The binder covers a patch on a bacterial dinitrogenase iron-molybdenum cofactor biosynthesis domain-containing protein. This surface combines strands, short stretches of helix and a long loop near the C-terminus.

The target sequence is: MNHKKTLMKKIAVPSSNGLLGVHFGHCEHFYIYETEGGKVKKKEVITPPPHQPDLYPAWLNEKKVTHVIAGGMGQKAIDNFKSKSINIHTGAPQKSPDEIIQRFLNGTLETTANLCDH

The starting binder, a 94-residue miniprotein, is: SNFSQNEEMLELLEEMIRIINEYLRQGFGDPRGRKEFIREMKRILSRLPPELRSLYEFLIEFLDDFDDADGPKERKEYLEEMMDYIERVMRRRR

Here is the predicted structure of the unmutated complex.
Amino acid sequence: MNHKKTLMKKIAVPSSNGLLGVHFGHCEHFYIYETEGGKVKKKEVITPPPHQPDLYPAWLNEKKVTHVIAGGMGQKAIDNFKSKSINIHTGAPQKSPDEIIQRFLNGTLETTANLCDH
Amino acid sequence: SNFSQNEEMLELLEEMIRIINEYLRQGFGDPRGRKEFIREMKRILSRLPPELRSLYEFLIEFLDDFDDADGPKERKEYLEEMMDYIERVMRRRR
């Protein structure tokens, strides 16, 4: 069997105004990166359905997303992603999605605590 | 300083490489040996600074895939891929 599929990741980054969004559920776009072997193979920028954050995990799961990198994310969304075996990374800085994905793939992405509970 | 924290992180990653190589030389016959290897790797990973939580979680993914693999060949491939990733991380931080 072809082993390369275990290395493929489909990584979603929510954004507003060209930067990683502060809150997962309040974004203008999702940047979707298909990656293999530490390299971006494909990039898509999509508009999410109307603002219903409790529906986004199912919607991203249908798109075969394996990872989400976000700023803040509520516990309900975190639990929902985990139930779908989608890996989540919170506390990412407000940088462009392209810079975020590069830092993630290179292991240099620094994150803070998830601060959605304020 | 950030330079001192970077050197500590690199030493942890180098230790992980050494442990993986030793495990690869010993083979994959005993499930108890595999669980002990994973425990040791997780102990090292827990020493990563909190701001590198994303790196920690990504390396945990490799260990979970390795543990769930169907046999020794696939387990070896996951460990080799994990080492390749760690080496890329180390190169980017030097």

All structures and effects on binding described here come from computer prediction, with none measured at the bench.

## Positions 61 and 81

What does Glu61Arg + Glu81Asp do, given that the binder's Glu61 pairs with target Lys9 and hydrogen-bonds to His67 and Asn87, while Glu81 rests on target Leu7? Predicted binding is weaker than at the start, and no reliable pose emerges. Arginine may be repelled by Lys9, though either replacement could be responsible.

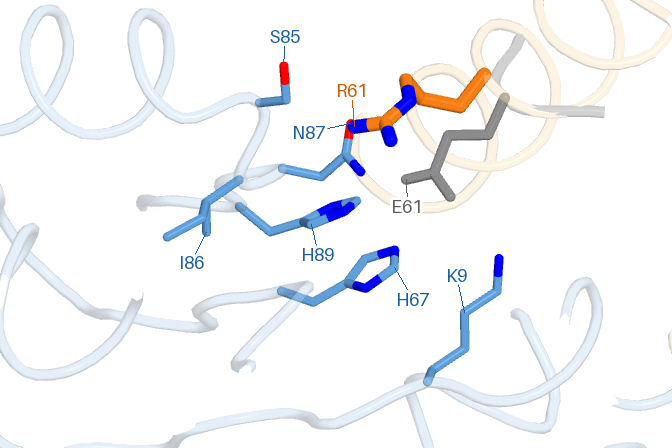
Glu61Arg is overlaid on the earlier pose near target Lys9, His67 and Asn87, with the old side chain gray, the new orange and target residues blue. Throughout, dashed lines are the polar contacts of just the one model drawn; the text follows the consensus of the predictions, so the two can differ.

## Position 61

How does Glu61Tyr fare, with a ring in place of that same acid? It is predicted to bind worse, again without a dependable pose. This polar site probably suits a smaller hydrogen-bond acceptor, and the starting design stays.

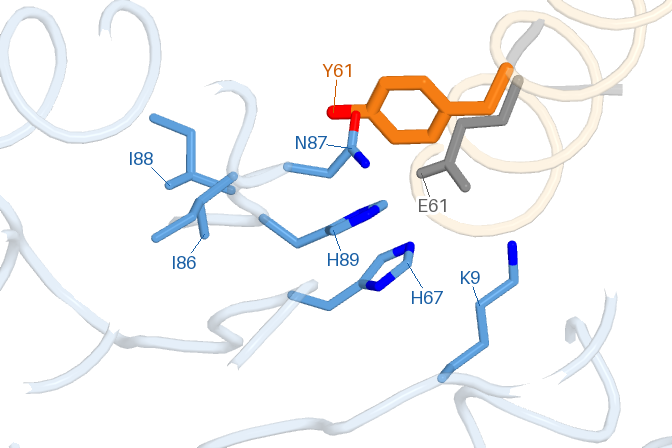
Glu61Tyr is overlaid on the earlier pose beside target Lys9, His67 and Asn87.

## Positions 58 and 68

Phe58 lies against target Lys9 and Phe104, and Asp68 has no lasting contact, so what follows from Phe58Gln + Asp68Glu? The pair is predicted to strengthen binding and becomes the best design so far. Gln58 still touches Phe104 and adds a hydrogen bond to its backbone, a plausible source of the gain, as Glu68 makes no steady contact. Glu61 loses its salt bridge to Lys9, which is apparently dispensable.

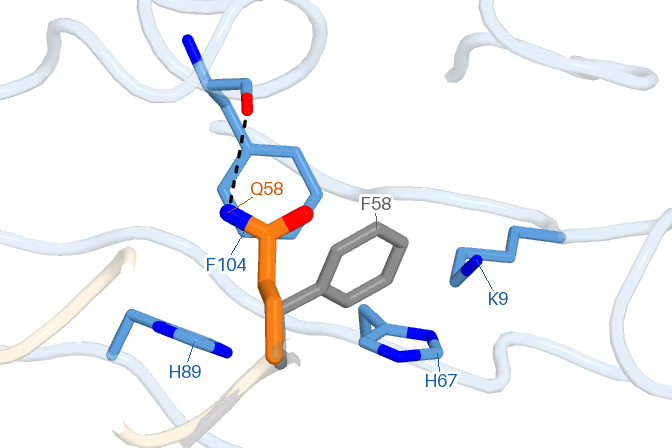
Phe58Gln is shown with target Lys9, His89 and Phe104.

## Position 51

What comes of Glu51Arg, at a binder loop residue that touches target Glu110 and bonds backbone to backbone with Thr111? Predicted binding is stronger, and the replacement is carried forward. Arg51 keeps both contacts and adds a salt bridge to Glu110, so repulsion between two acids has probably become attraction.

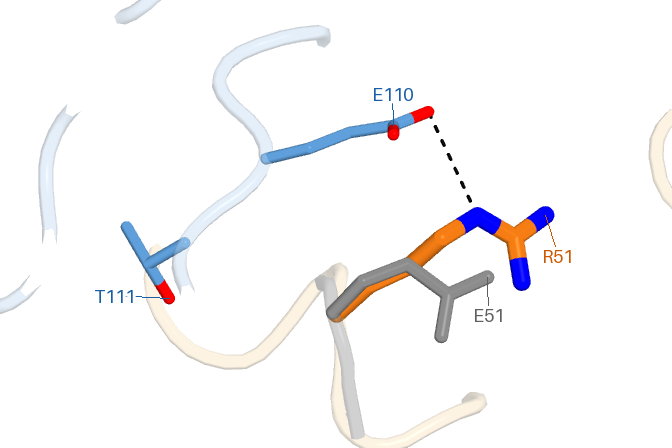
Glu51Arg is shown with target Glu110 and Thr111.

## Positions 53, 58 and 92

Arg53 hydrogen-bonds to target Thr111 and the backbones of Thr90 and Thr112, Gln58 bonds to Phe104, and Arg92 leans on Asn106. What happens with Arg53Tyr + Gln58Asp + Arg92Asn? The design is predicted to bind far worse than the best design so far, and its placement is uncertain. Tyrosine probably cannot reproduce arginine's several bonds, and aspartate cannot donate to a backbone carbonyl, but the effects are inseparable.

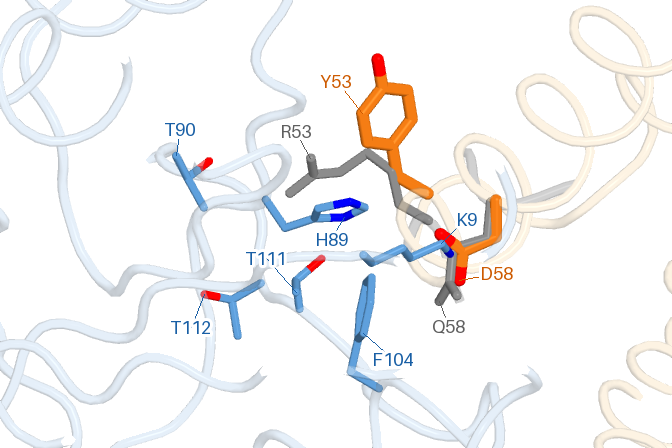
Arg53Tyr and Gln58Asp are shown with target Thr90, Phe104, Thr111 and Thr112.

## Positions 52, 62 and 81

Where does Leu52Ile + Phe62Ile + Glu81Asp lead, when Leu52 grazes target Leu109 and Glu110, Phe62 contacts Thr6, and Glu81 contacts Leu7? It is predicted to weaken binding and is dropped. Ile62 leaves Thr6, Arg51 no longer packs against Glu110, and binder Ser54 loses its hydrogen bond to target His89. Together these suggest a looser fit.

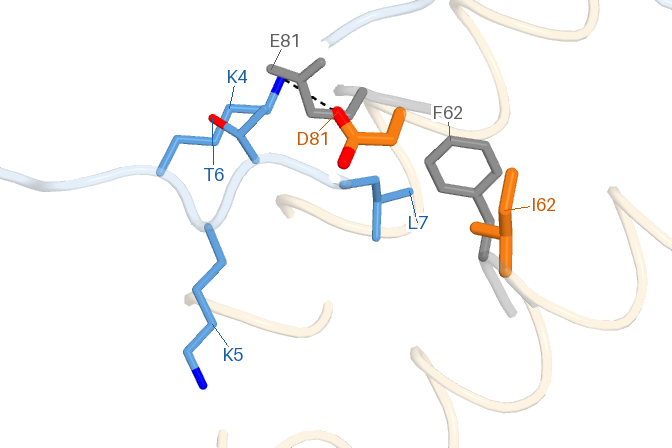
Glu81Asp and Phe62Ile are shown with target Thr6 and Leu7.

## Positions 2 and 81

Asn2 has no regular target partner, and Glu81 sits on target Leu7; what should we expect of Asn2Arg + Glu81Phe? Predicted binding is about the same, and neither is kept. Arg2 forms a salt bridge with Glu110, and Phe81 stays on Leu7. Perhaps a second arginine adds little at an acid that Arg51 already serves.

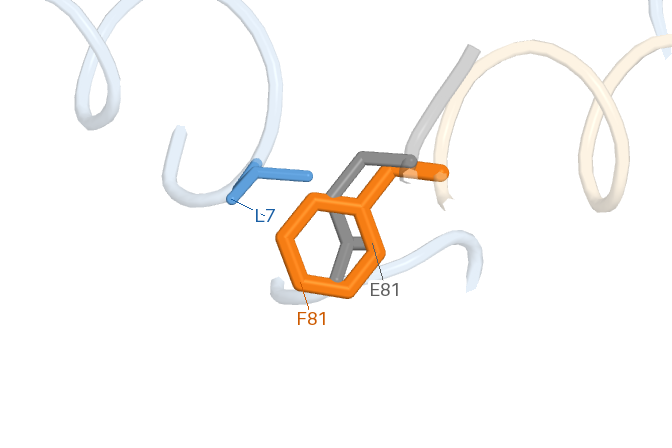
Glu81Phe is shown with target Leu7.

## Positions 50 and 93

What about Pro50Asp + Arg93Tyr, where Pro50 brushes target Thr111 and Arg93 hydrogen-bonds to the Gly107 backbone? The design is roughly level by the score and is set aside. Asp50 remains peripheral, while Tyr93 trades the bond for packing against Thr108, possibly an even exchange.

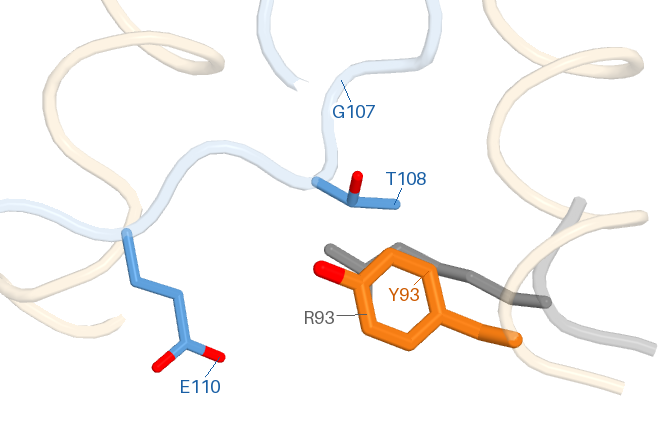
Arg93Tyr is shown with target Gly107, Thr108 and Glu110.

## Position 53

What does Arg53Ser do to a side chain that bonds to target Thr90, Thr111 and Thr112? It is predicted to bind worse and is discarded. Serine keeps only the Thr111 bond, and binder Glu57 loses its bond to target His89. New contacts elsewhere, including a salt bridge from Arg93 to Glu110, do not compensate. Arginine's reach and multiple donors seem to matter for holding the target backbone.

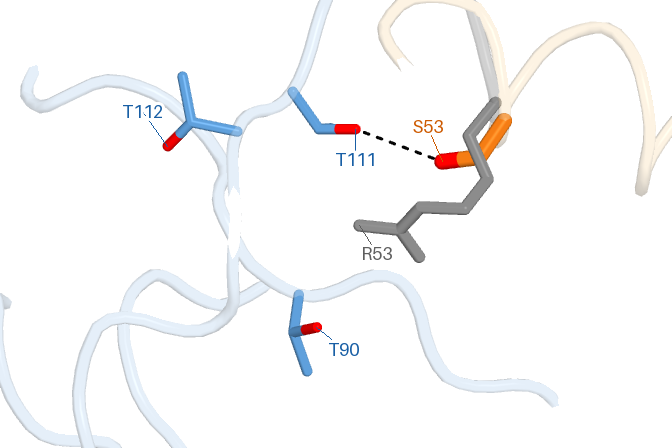
Arg53Ser is shown with target Thr90, Thr111 and Thr112.

## Positions 52, 58 and 65

With Leu52 skimming the target loop, Gln58 bonded to Phe104 and Asp65 against Thr6, how does Leu52Val + Gln58Met + Asp65Glu compare? Predicted binding is weaker, so it goes no further. Val52 and Glu65 keep the old contacts. Met58 packs against Lys9 and Phe104 without the backbone bond, and Glu57's bond to His89 disappears. This fits a preference for polarity at 58, without isolating it.

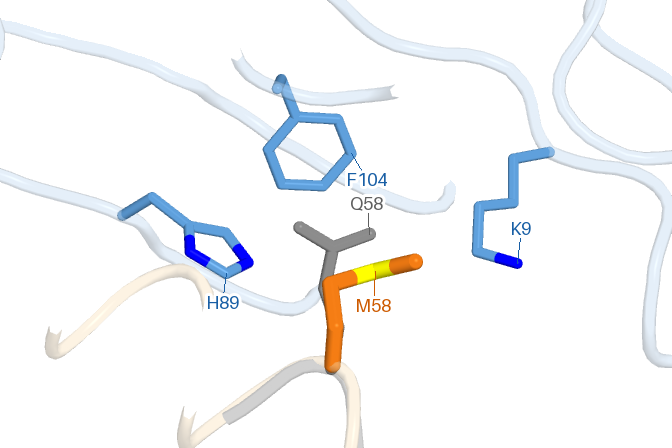
Gln58Met is shown with target Lys9, His89 and Phe104.

## Positions 57 and 61

Glu57 both packs against and bonds to target His89, and Glu61 bonds to His67, so what is the effect of Glu57Leu + Glu61Arg? The design is far inferior by the score, with no trustworthy pose. Leucine's side chain cannot hydrogen-bond, and arginine brings positive charge near Lys9; either or both may unsettle the binder on the strands.

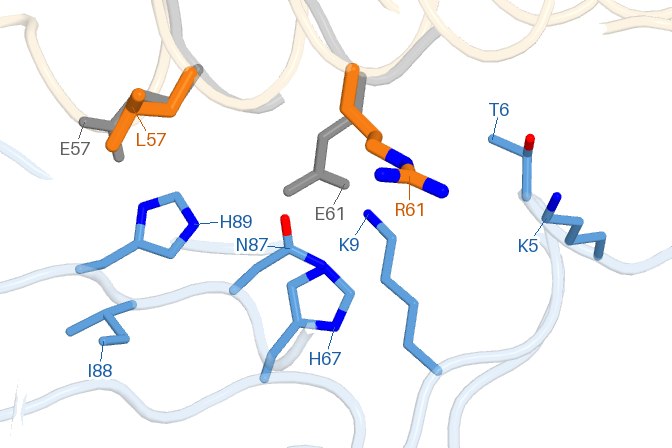
Glu61Arg and Glu57Leu are shown with target Lys9, His67, Asn87 and His89.

## Positions 78 and 81

How does Tyr78Phe + Glu81Lys turn out, given Tyr78's faint contact with target Lys4 and Thr6, and Glu81's packing against Leu7? It is predicted to weaken binding and is not adopted. Neither new residue holds steady contact with the target. Added positive charge may sit poorly beside this lysine-rich N-terminus, though the missing hydroxyl could also count.

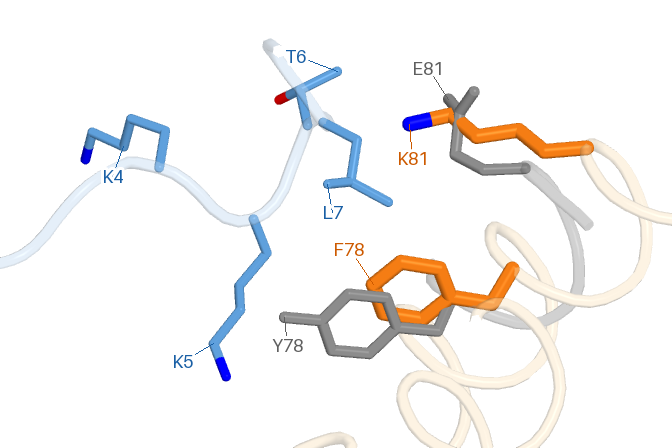
Tyr78Phe and Glu81Lys are shown with target Lys4, Lys5, Thr6 and Leu7.

## Positions 89 and 92

Binder Val89 just reaches target Asn106 and Gly107, and Arg92 lies on Asn106; what results from Val89Arg + Arg92Pro? The design is predicted to bind worse and is left behind. Arg89 bonds to the Gly107 backbone and touches Thr108, but Pro92 loses contact. Proline may also disturb the end of the binder's fourth helix.

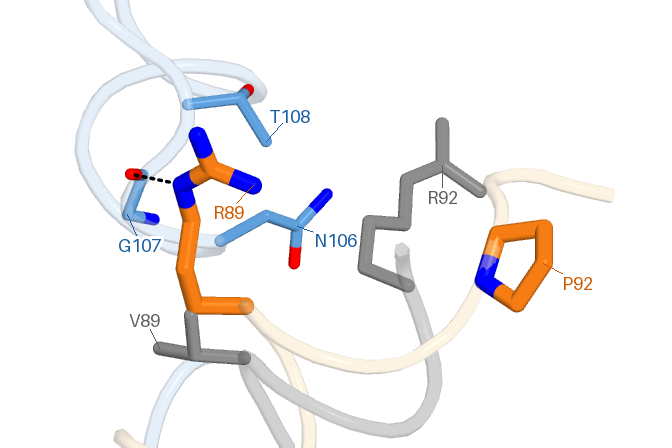
Val89Arg and Arg92Pro are shown with target Asn106, Gly107 and Thr108.

## Positions 52, 62 and 77

What do you make of Leu52Met + Phe62Ile + Glu77Asn, with Leu52 at the fringe of the target loop, Phe62 on Thr6 and Glu77 lacking a steady partner? Predicted binding is essentially unchanged, and none is retained. Met52 packs against Thr108 and Glu110, Ile62 keeps Thr6, and Asn77 stays free. The contacts do not explain why the extra packing brings no gain.

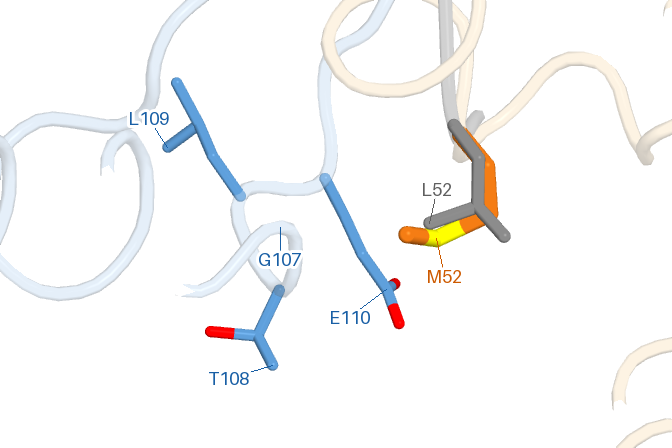
Leu52Met is shown with target Thr108, Leu109 and Glu110.

## Positions 9, 57 and 89

Binder Met9 has no stable target contact, Glu57 bonds to target His89, and Val89 grazes Asn106 and Gly107. What does Met9Leu + Glu57Gln + Val89Ala bring? It is predicted to bind far better and becomes the best design so far. Gln57 still rests on His89 but now bonds to the Ile88 backbone, probably because its amide can donate a hydrogen bond. Ala89 settles against Gly107, perhaps letting the helix approach more closely, and binder Arg88 gains a bond to the Leu105 backbone. Leu9 stays off the interface, and no replacement can be credited alone.

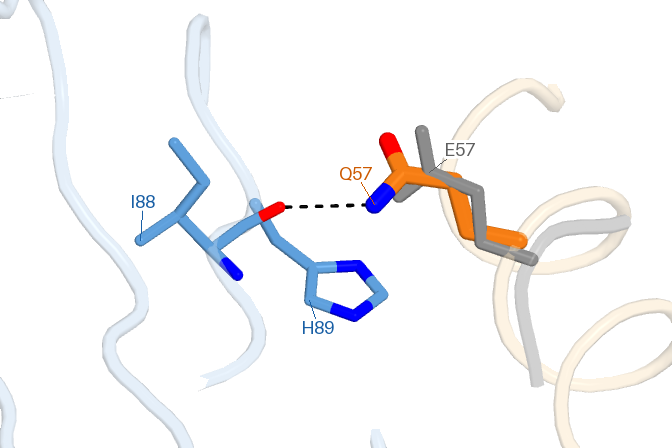
Glu57Gln is shown with target Ile88 and His89.

## Position 58

What happens with Gln58Glu, at the residue bonded to the backbone of target Phe104? Predicted binding is about the same, so glutamine stays. Glu58 loses that bond but still touches Phe104, pairs with Lys9 and hydrogen-bonds to His89. One set of polar contacts seems to substitute for another.

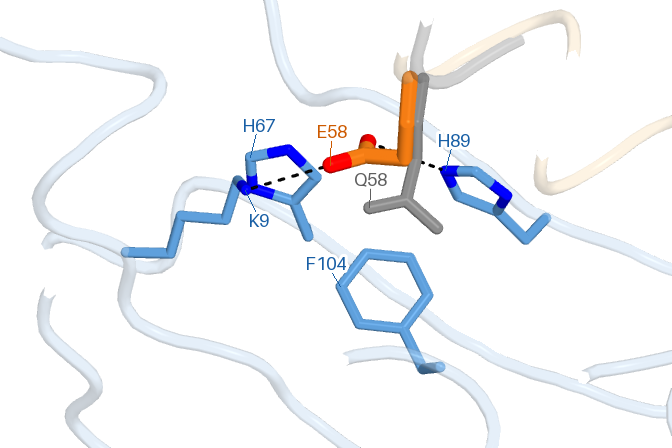
Gln58Glu is shown with target Lys9, His89 and Phe104.

## What the target wants

The best design overall carries Met9Leu + Glu51Arg + Glu57Gln + Phe58Gln + Asp68Glu + Val89Ala. It is predicted to bind far better than the start, with a confidently modelled interface.

Its sequence is: SNFSQNEELLELLEEMIRIINEYLRQGFGDPRGRKEFIREMKRILSRLPPRLRSLYQQLIEFLDDFDEADGPKERKEYLEEMMDYIERAMRRRR

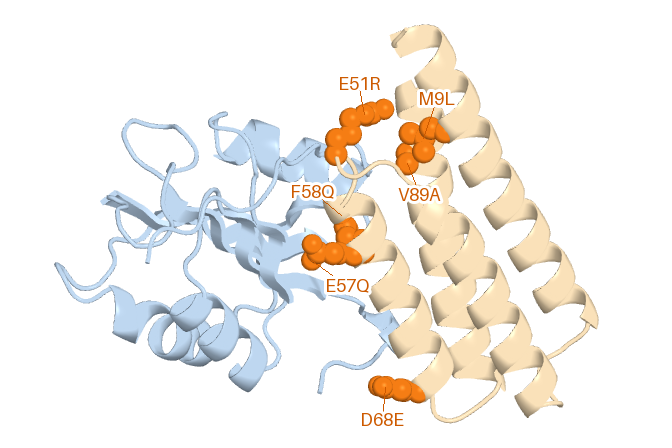
The final complex shows the target in pale blue, the binder in pale orange and the side chains that differ from the start as orange spheres.

The predictions favor polar side chains that reach the target's exposed backbone. On the binder's third helix, these are Arg53 for Thr90 and Thr112, Gln57 for Ile88, and Gln58 for Phe104, although glutamate does about as well at 58 through other partners. Ser54 bonds to target His89, and Glu61 to His67 and Asn87. In the preceding loop, position 51 favors a positive charge facing target Glu110.

The fourth helix covers the target's N-terminus with Glu74, Tyr78 and Glu81, and the stretch from Leu105 to Thr108 with Tyr85, Arg88, a small Ala89, Arg92 and Arg93. Positions 81 and 93 appear to tolerate aromatic rings.

The predictions argue against serine at 53 and tyrosine at 61. On evidence from combined replacements only, they also discourage tyrosine at 53, leucine at 57, aspartate or methionine at 58, arginine at 61, aspartate or lysine at 81, and proline at 92.